The target was hydroxyacylglutathione hydrolase 1 from Vibrio vulnificus.

Target sequence: MSLSITHEKSLIDNYIWILFDKSKAIVIDPGESEKIINFLDKNNLTLEFIFLTHGHCDHTKGVFSLKEKFPNASLFVPIGLELGLGESIIKEGDELNLLNSTFNVLELPGHTDNHIGIMYKDNLFCGDVLFSAGCGRVGSNYKDMYLSLKKIKSMDDKTKIYFSHEYTLDNLKFAHYIDPKNKNIINYIEVFKEKPDTVSAPTTLLLEKEINPFLRLSENIDIKNKINNEFDAFVYLRKLKDKFNSI

Starting minibinder sequence: MFEELLEKLKKENGVEDDPDYKKFEKNYKEFYKEVASVFGFEDDKEIFKLHYLIMLDRWKEKKKN

Folding the sequences together gives this model.
Amino acid sequence: MSLSITHEKSLIDNYIWILFDKSKAIVIDPGESEKIINFLDKNNLTLEFIFLTHGHCDHTKGVFSLKEKFPNASLFVPIGLELGLGESIIKEGDELNLLNSTFNVLELPGHTDNHIGIMYKDNLFCGDVLFSAGCGRVGSNYKDMYLSLKKIKSMDDKTKIYFSHEYTLDNLKFAHYIDPKNKNIINYIEVFKEKPDTVSAPTTLLLEKEINPFLRLSENIDIKNKINNEFDAFVYLRKLKDKFNSI
Amino acid sequence: MFEELLEKLKKENGVEDDPDYKKFEKNYKEFYKEVASVFGFEDDKEIFKLHYLIMLDRWKEKKKN
């Protein structure tokens, strides 16, 4: 039996992902706790498991209150994240059997050194690594982020991508700016113009291969002609997006 | 660069008297020049207009916040 998947919005634009059956729940990246507790109470659910993709406070701040309310919930965190809450470290290749379902852990560094993703069936929860029409900001290691994005790009096209921020319209503006004739980008921007409150997660890897400039480095011939390899193209493009954001 | 079009767009969007607009315009021109060179749009007036409107909308939204 498949788990139900839903979200709560947190802070300005965060998604908290909730997976649940009839009685038990898993949450991913709880940057706050109140909306989660209210959802669980409304649906008569017990919080059993918490996953953190990385240590930024907008993904972790709700954990302390959730562990207080649900002291028996297991907390899974990446290597190097120390919260003092009895957390369990998870790493690349770990397989967890939770709520009668299989969860696989992937390491996806680049946004932070220890960022992870969680795979459940065809659903990838990738935190701040891949967004619709964009990717996360790079901390200090562009090579890690590039390789993490290639790892995601190599997955099956039907893979559903559950990112942790609603950045899609802003990302599409940059994608449109550098790829102005791409009709898939143009059409998706129109969706947001018609319905500004659109929830864009999950996306599919198939769609992202059509619109996401960070997954289209090889397809973007003008970048390739002026930049000799795909990694340097990634670095250039990621830095260009940062400049775009700062204007 | 398309100065006549730029002046028209400035007037159409009612930003002539905004004290912060001059900085926006400078930043836009510098960024457009780089992107147009790298992606091959230097002579495309329609892309220039598109790029201006994208950046202006984002600038206006930042000012509201």

All structures and effects on binding were predicted by a model, so they are plausible estimates rather than measurements.

## Mutant 1

The binder was mutated from Y to I at position 32 (helix 2) and R to V at position 58 (helix 3). Y32 had grazed target Y177, while R58 had formed a salt bridge with target D170, lain against K173 and F244, and hydrogen-bonded to the F244 backbone. Predicted affinity was essentially unchanged, and the parent sequence was kept. I32 still grazed Y177, and V58 retained only the packing against F244, suggesting that this nonpolar contact mattered more than the salt bridge.

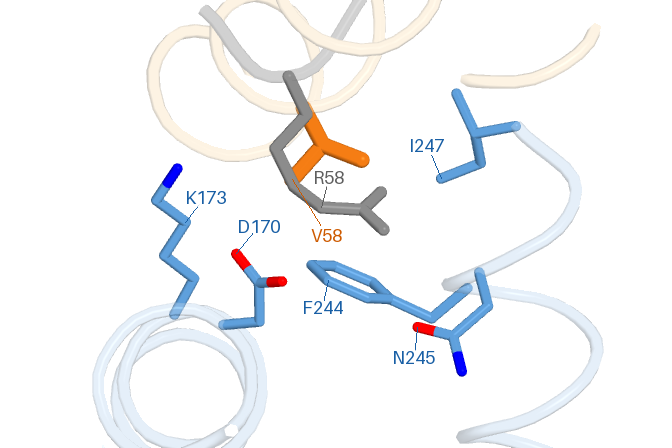
R to V at position 58, with the old side chain gray, the new one orange, and target D170, K173 and F244 blue. These views use one predicted model apiece and draw its polar contacts as dashes; the description keeps to bonds found in a majority of the models.

## Mutant 2

F to I at position 31 accompanied R to D at position 58. From helix 2, F31 had contacted target Y177, L240, K243, F244 and I247, while R58 had paired with target D170. The mutant severely underperformed in silico and was discarded. No reliable bound structure emerged, though lost aromatic packing and repulsion from D170 were both plausible causes.

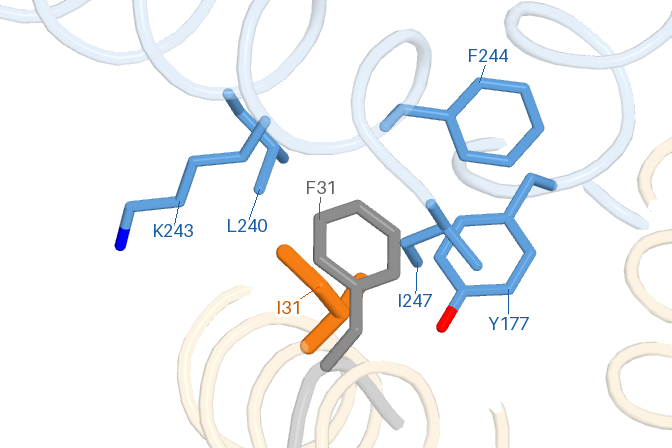
F to I at position 31, among target Y177, L240, K243, F244 and I247.

## Mutant 3

Helix 3 received I to M at position 47 and E to W at position 61. I47 had touched target P180, whereas E61 had lacked a steady partner. The mutant finished about level with the parent sequence in the prediction and was not retained. M47 kept P180, and W61 reached target L169, D170 and K173. Losses elsewhere, including the hydrogen bond from binder E34 to target Y236, may have offset this added surface.

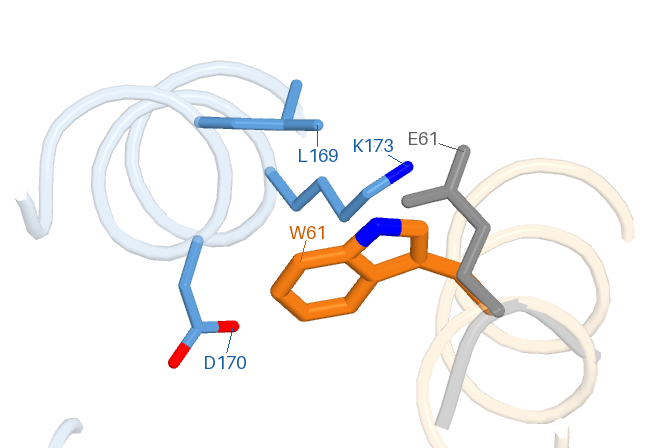
E to W at position 61 near target L169, D170 and K173, with the old binder overlaid on the new pose.

## Mutant 4

Y to F at position 28 (helix 2) was combined with F to W at position 41, in the following loop. Y28 had brushed target Y177, and F41 had rested on target P180. The modelled interaction got stronger, and this mutant became the parent sequence. F28 made no steady contact, but W41 spread across target I178, P180 and D222. The larger ring offered a plausible explanation, although neither mutation was tested alone.

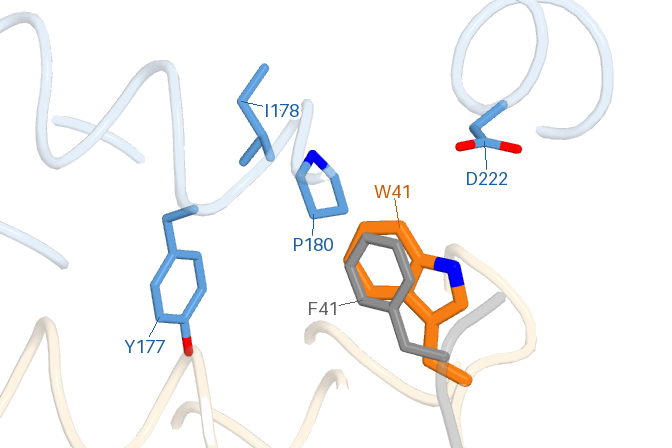
F to W at position 41, beside target I178, P180 and D222.

## Mutant 5

The mutations were L to E at position 50 and R to S at position 58, both in helix 3. L50 had covered target H176 and P180, and R58 had engaged target K173, F244 and N245. Predicted affinity decreased sharply, so both were dropped. E50 hydrogen-bonded to H176 in place of the leucine's packing, and S58 scarcely reached K173 and F244. The helix had probably lost nonpolar support at both sites.

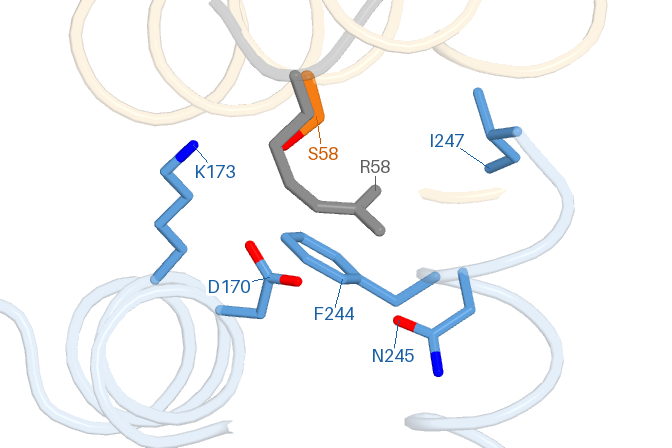
R to S at position 58, facing target K173, F244 and N245.

## Mutant 6

R to S at position 58 was next made alone, removing the same arginine from target K173, F244 and N245. It came out behind in the prediction and was rejected. Serine only skimmed K173, apparently being too short to pack against F244 as valine had. The milder loss implied that E50 had also contributed in mutant 5.

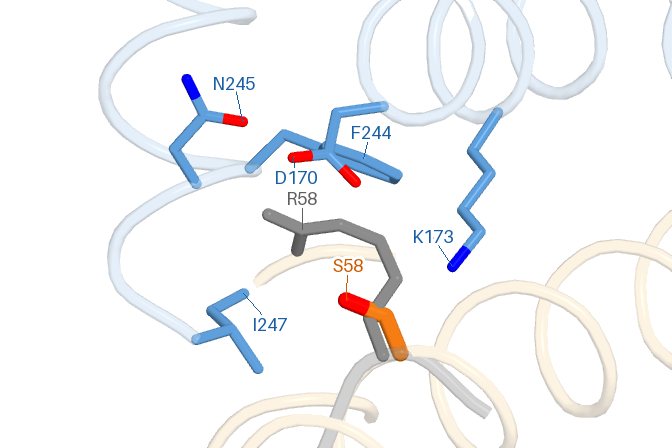
R to S at position 58, with target D170, K173 and F244.

## Mutant 7

I to M at position 54 was paired with R to K at position 58. I54, in helix 3, had nestled among target K173, H176, Y177 and F244, sharing K173 and F244 with R58. The pair was predicted to destabilize the complex and was set aside. M54 lost F244, whereas K58 kept F244 but lost K173 and N245. The salt bridge from binder D57 to target K173 also disappeared, so preserving charge and hydrophobicity seemed insufficient without the original shapes.

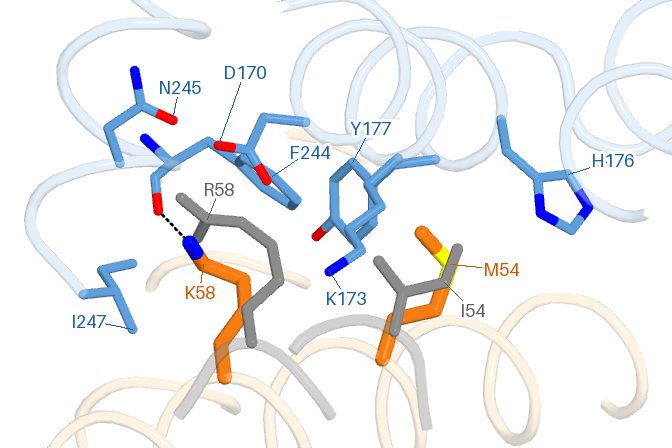
I to M at position 54 and R to K at position 58, against target K173, H176, Y177 and F244.

## Mutant 8

Helix 3 was changed from I to W at position 47 and H to V at position 51. I47 had lightly touched target P180, while H51 had lain against target Y177 and hydrogen-bonded to it. This mutant fell far behind in the prediction, leaving the parent sequence in place. It could not be positioned confidently on the target, so crowding by tryptophan and loss of the histidine's bonds remained conjectures.

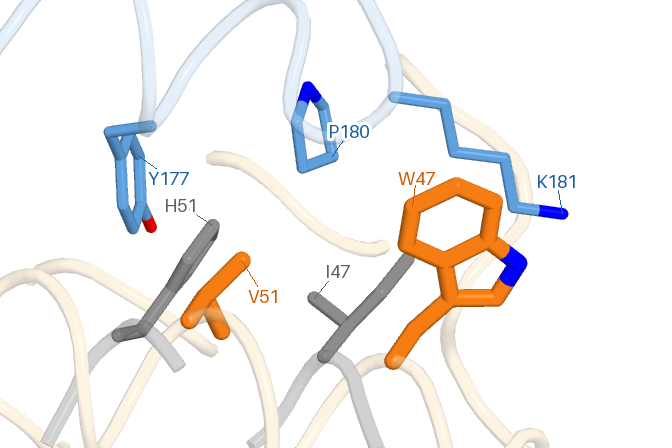
I to W at position 47 and H to V at position 51, near target Y177, P180 and K181.

## Mutant 9

V to A at position 38 shortened a helix 2 residue that had leaned on target Y236. Predicted affinity increased, and the mutation entered the parent sequence. A38 still touched Y236, and its backbone now hydrogen-bonded to that of target K224. The smaller side chain probably let the two main chains approach more closely.

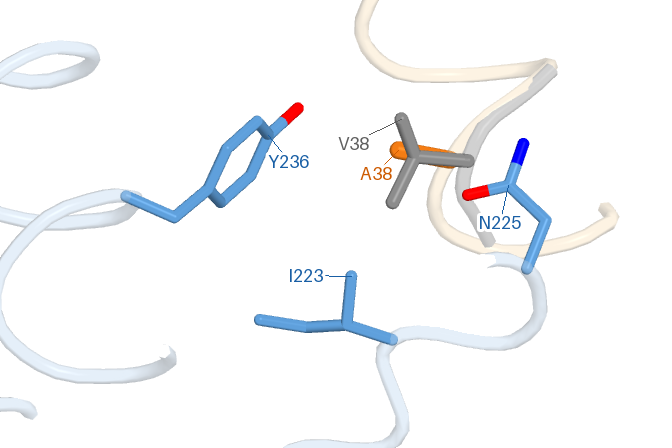
V to A at position 38, beside target I223, N225 and Y236.

## Mutant 10

F to I at position 31 returned, with E to V at position 34, also in helix 2. F31 had occupied the target patch around L240 and F244, and E34 had formed a salt bridge with target K243. The modelled interaction got much weaker, and neither mutation was kept. I31 reached only target Y177, while V34 exchanged the salt bridge for contact with target Y236. As in mutant 2, the aromatic ring appeared important, though its removal was never isolated.

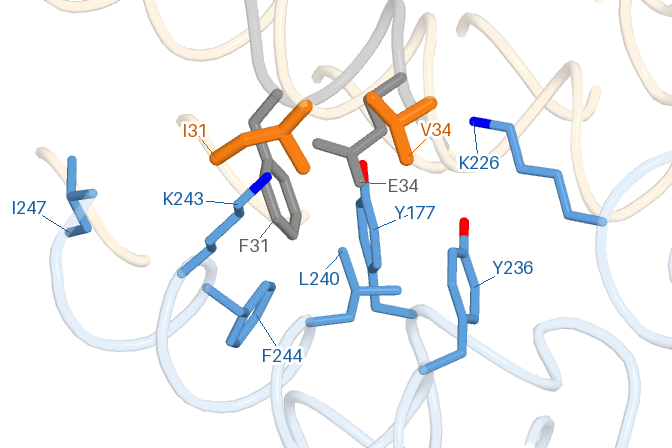
F to I at position 31 and E to V at position 34, with target Y177, Y236, L240, K243 and F244.

## Mutant 11

I to Y at position 54 altered the residue seated among target K173, H176, Y177 and F244. It was predicted to destabilize the complex greatly and was discarded. Y54 gained a hydrogen bond to the K173 backbone but lost H176, while binder L50 and D57 lost target P180 and K173, respectively. The bulky ring may have displaced helix 3.

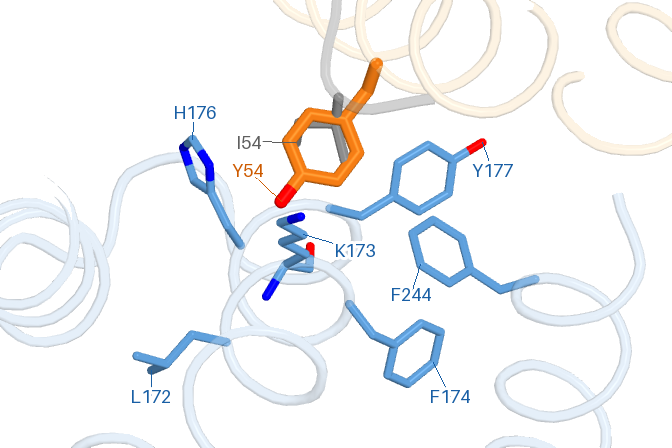
I to Y at position 54, among target K173, H176, Y177 and F244.

## Mutant 12

F to L at position 39 (helix 2) came with I to E at position 54. F39 had contacted target I178, I221, D222 and I223, and I54 the target surface around Y177 and F244. In silico, the mutant underperformed by a wide margin and was dropped. No dependable pose was available to explain this, but burying a charge at position 54 and shrinking residue 39 could each have been costly.

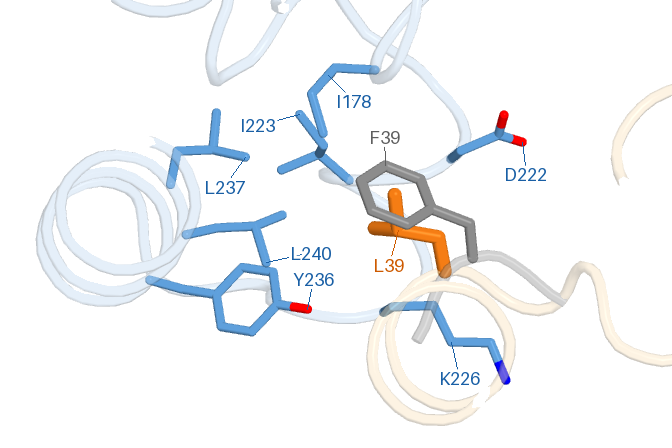
F to L at position 39, near target I178, D222 and I223.

## Mutant 13

A to I at position 38 was joined by R to S at position 58. A38 had touched target Y236 and bonded to the K224 backbone, and R58 had engaged target D170, K173 and F244. Predicted affinity decreased, and the parent sequence stood. I38 met target K226 and Y236 but lost the backbone bond, while S58 merely grazed K173. Because serine alone had been unfavorable, the isoleucine's share was uncertain.

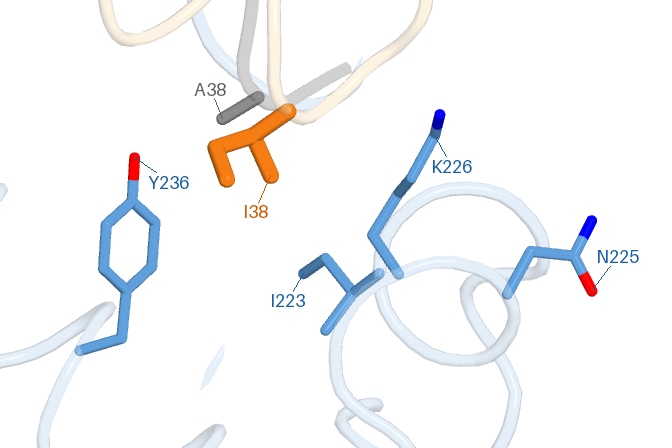
A to I at position 38, beside target K226 and Y236.

## Mutant 14

Y to H at position 32 was combined with H to G at position 51. Y32 had only brushed target Y177, whereas H51 had packed against it and hydrogen-bonded to it. The mutant came out ahead in the prediction, and both mutations were kept. H32 now hydrogen-bonded to Y177, G51 hardly touched it, and binder E34 gained contacts with target Y236, L240 and K243. Helix 2 may have settled closer as it took over the bonding to Y177, but neither mutation could be credited separately.

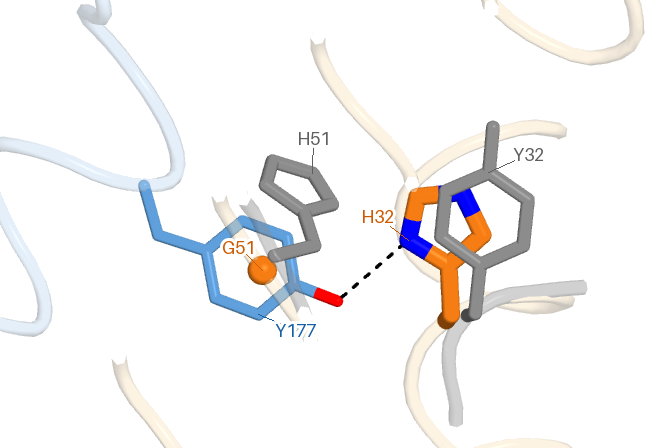
Y to H at position 32 and H to G at position 51, around target Y177.

## The resulting design

Mutant 14 was the best design and far outperformed the starting sequence in silico, carrying the new residues F28, H32, A38, W41 and G51.

Final sequence: MFEELLEKLKKENGVEDDPDYKKFEKNFKEFHKEVASAFGWEDDKEIFKLGYLIMLDRWKEKKKN

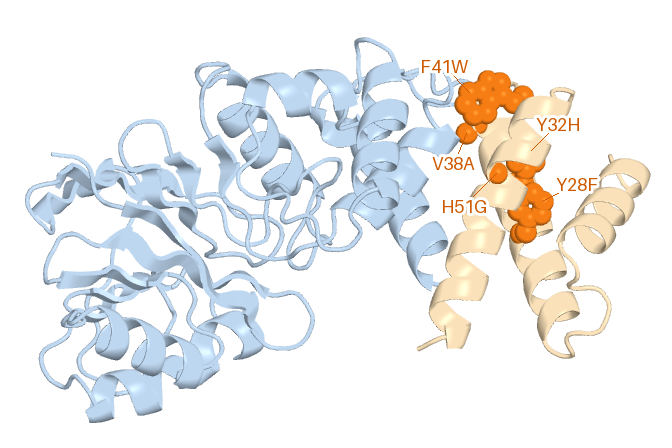
The final complex, with the target pale blue, the binder pale orange, and side chains differing from the start as orange spheres.

The predictions favored a binder with closely fitted hydrophobic side chains: aromatic F31 and branched I54 against target Y177 and F244, aromatic F39 and W41 around target I178, and L50 over target H176 and P180. Around this core, they favored a small residue at position 38, glutamate at 34 opposite target K243, and histidine at 32, together with glycine at 51, for hydrogen bonding to target Y177. Position 58 appeared to need a side chain that packed against target F244, as arginine did. The predictions argued most directly against serine at 58 and tyrosine at 54 and, from paired mutations only, against smaller aliphatic residues at 31 and 39 and acidic residues at 50, 54 and 58.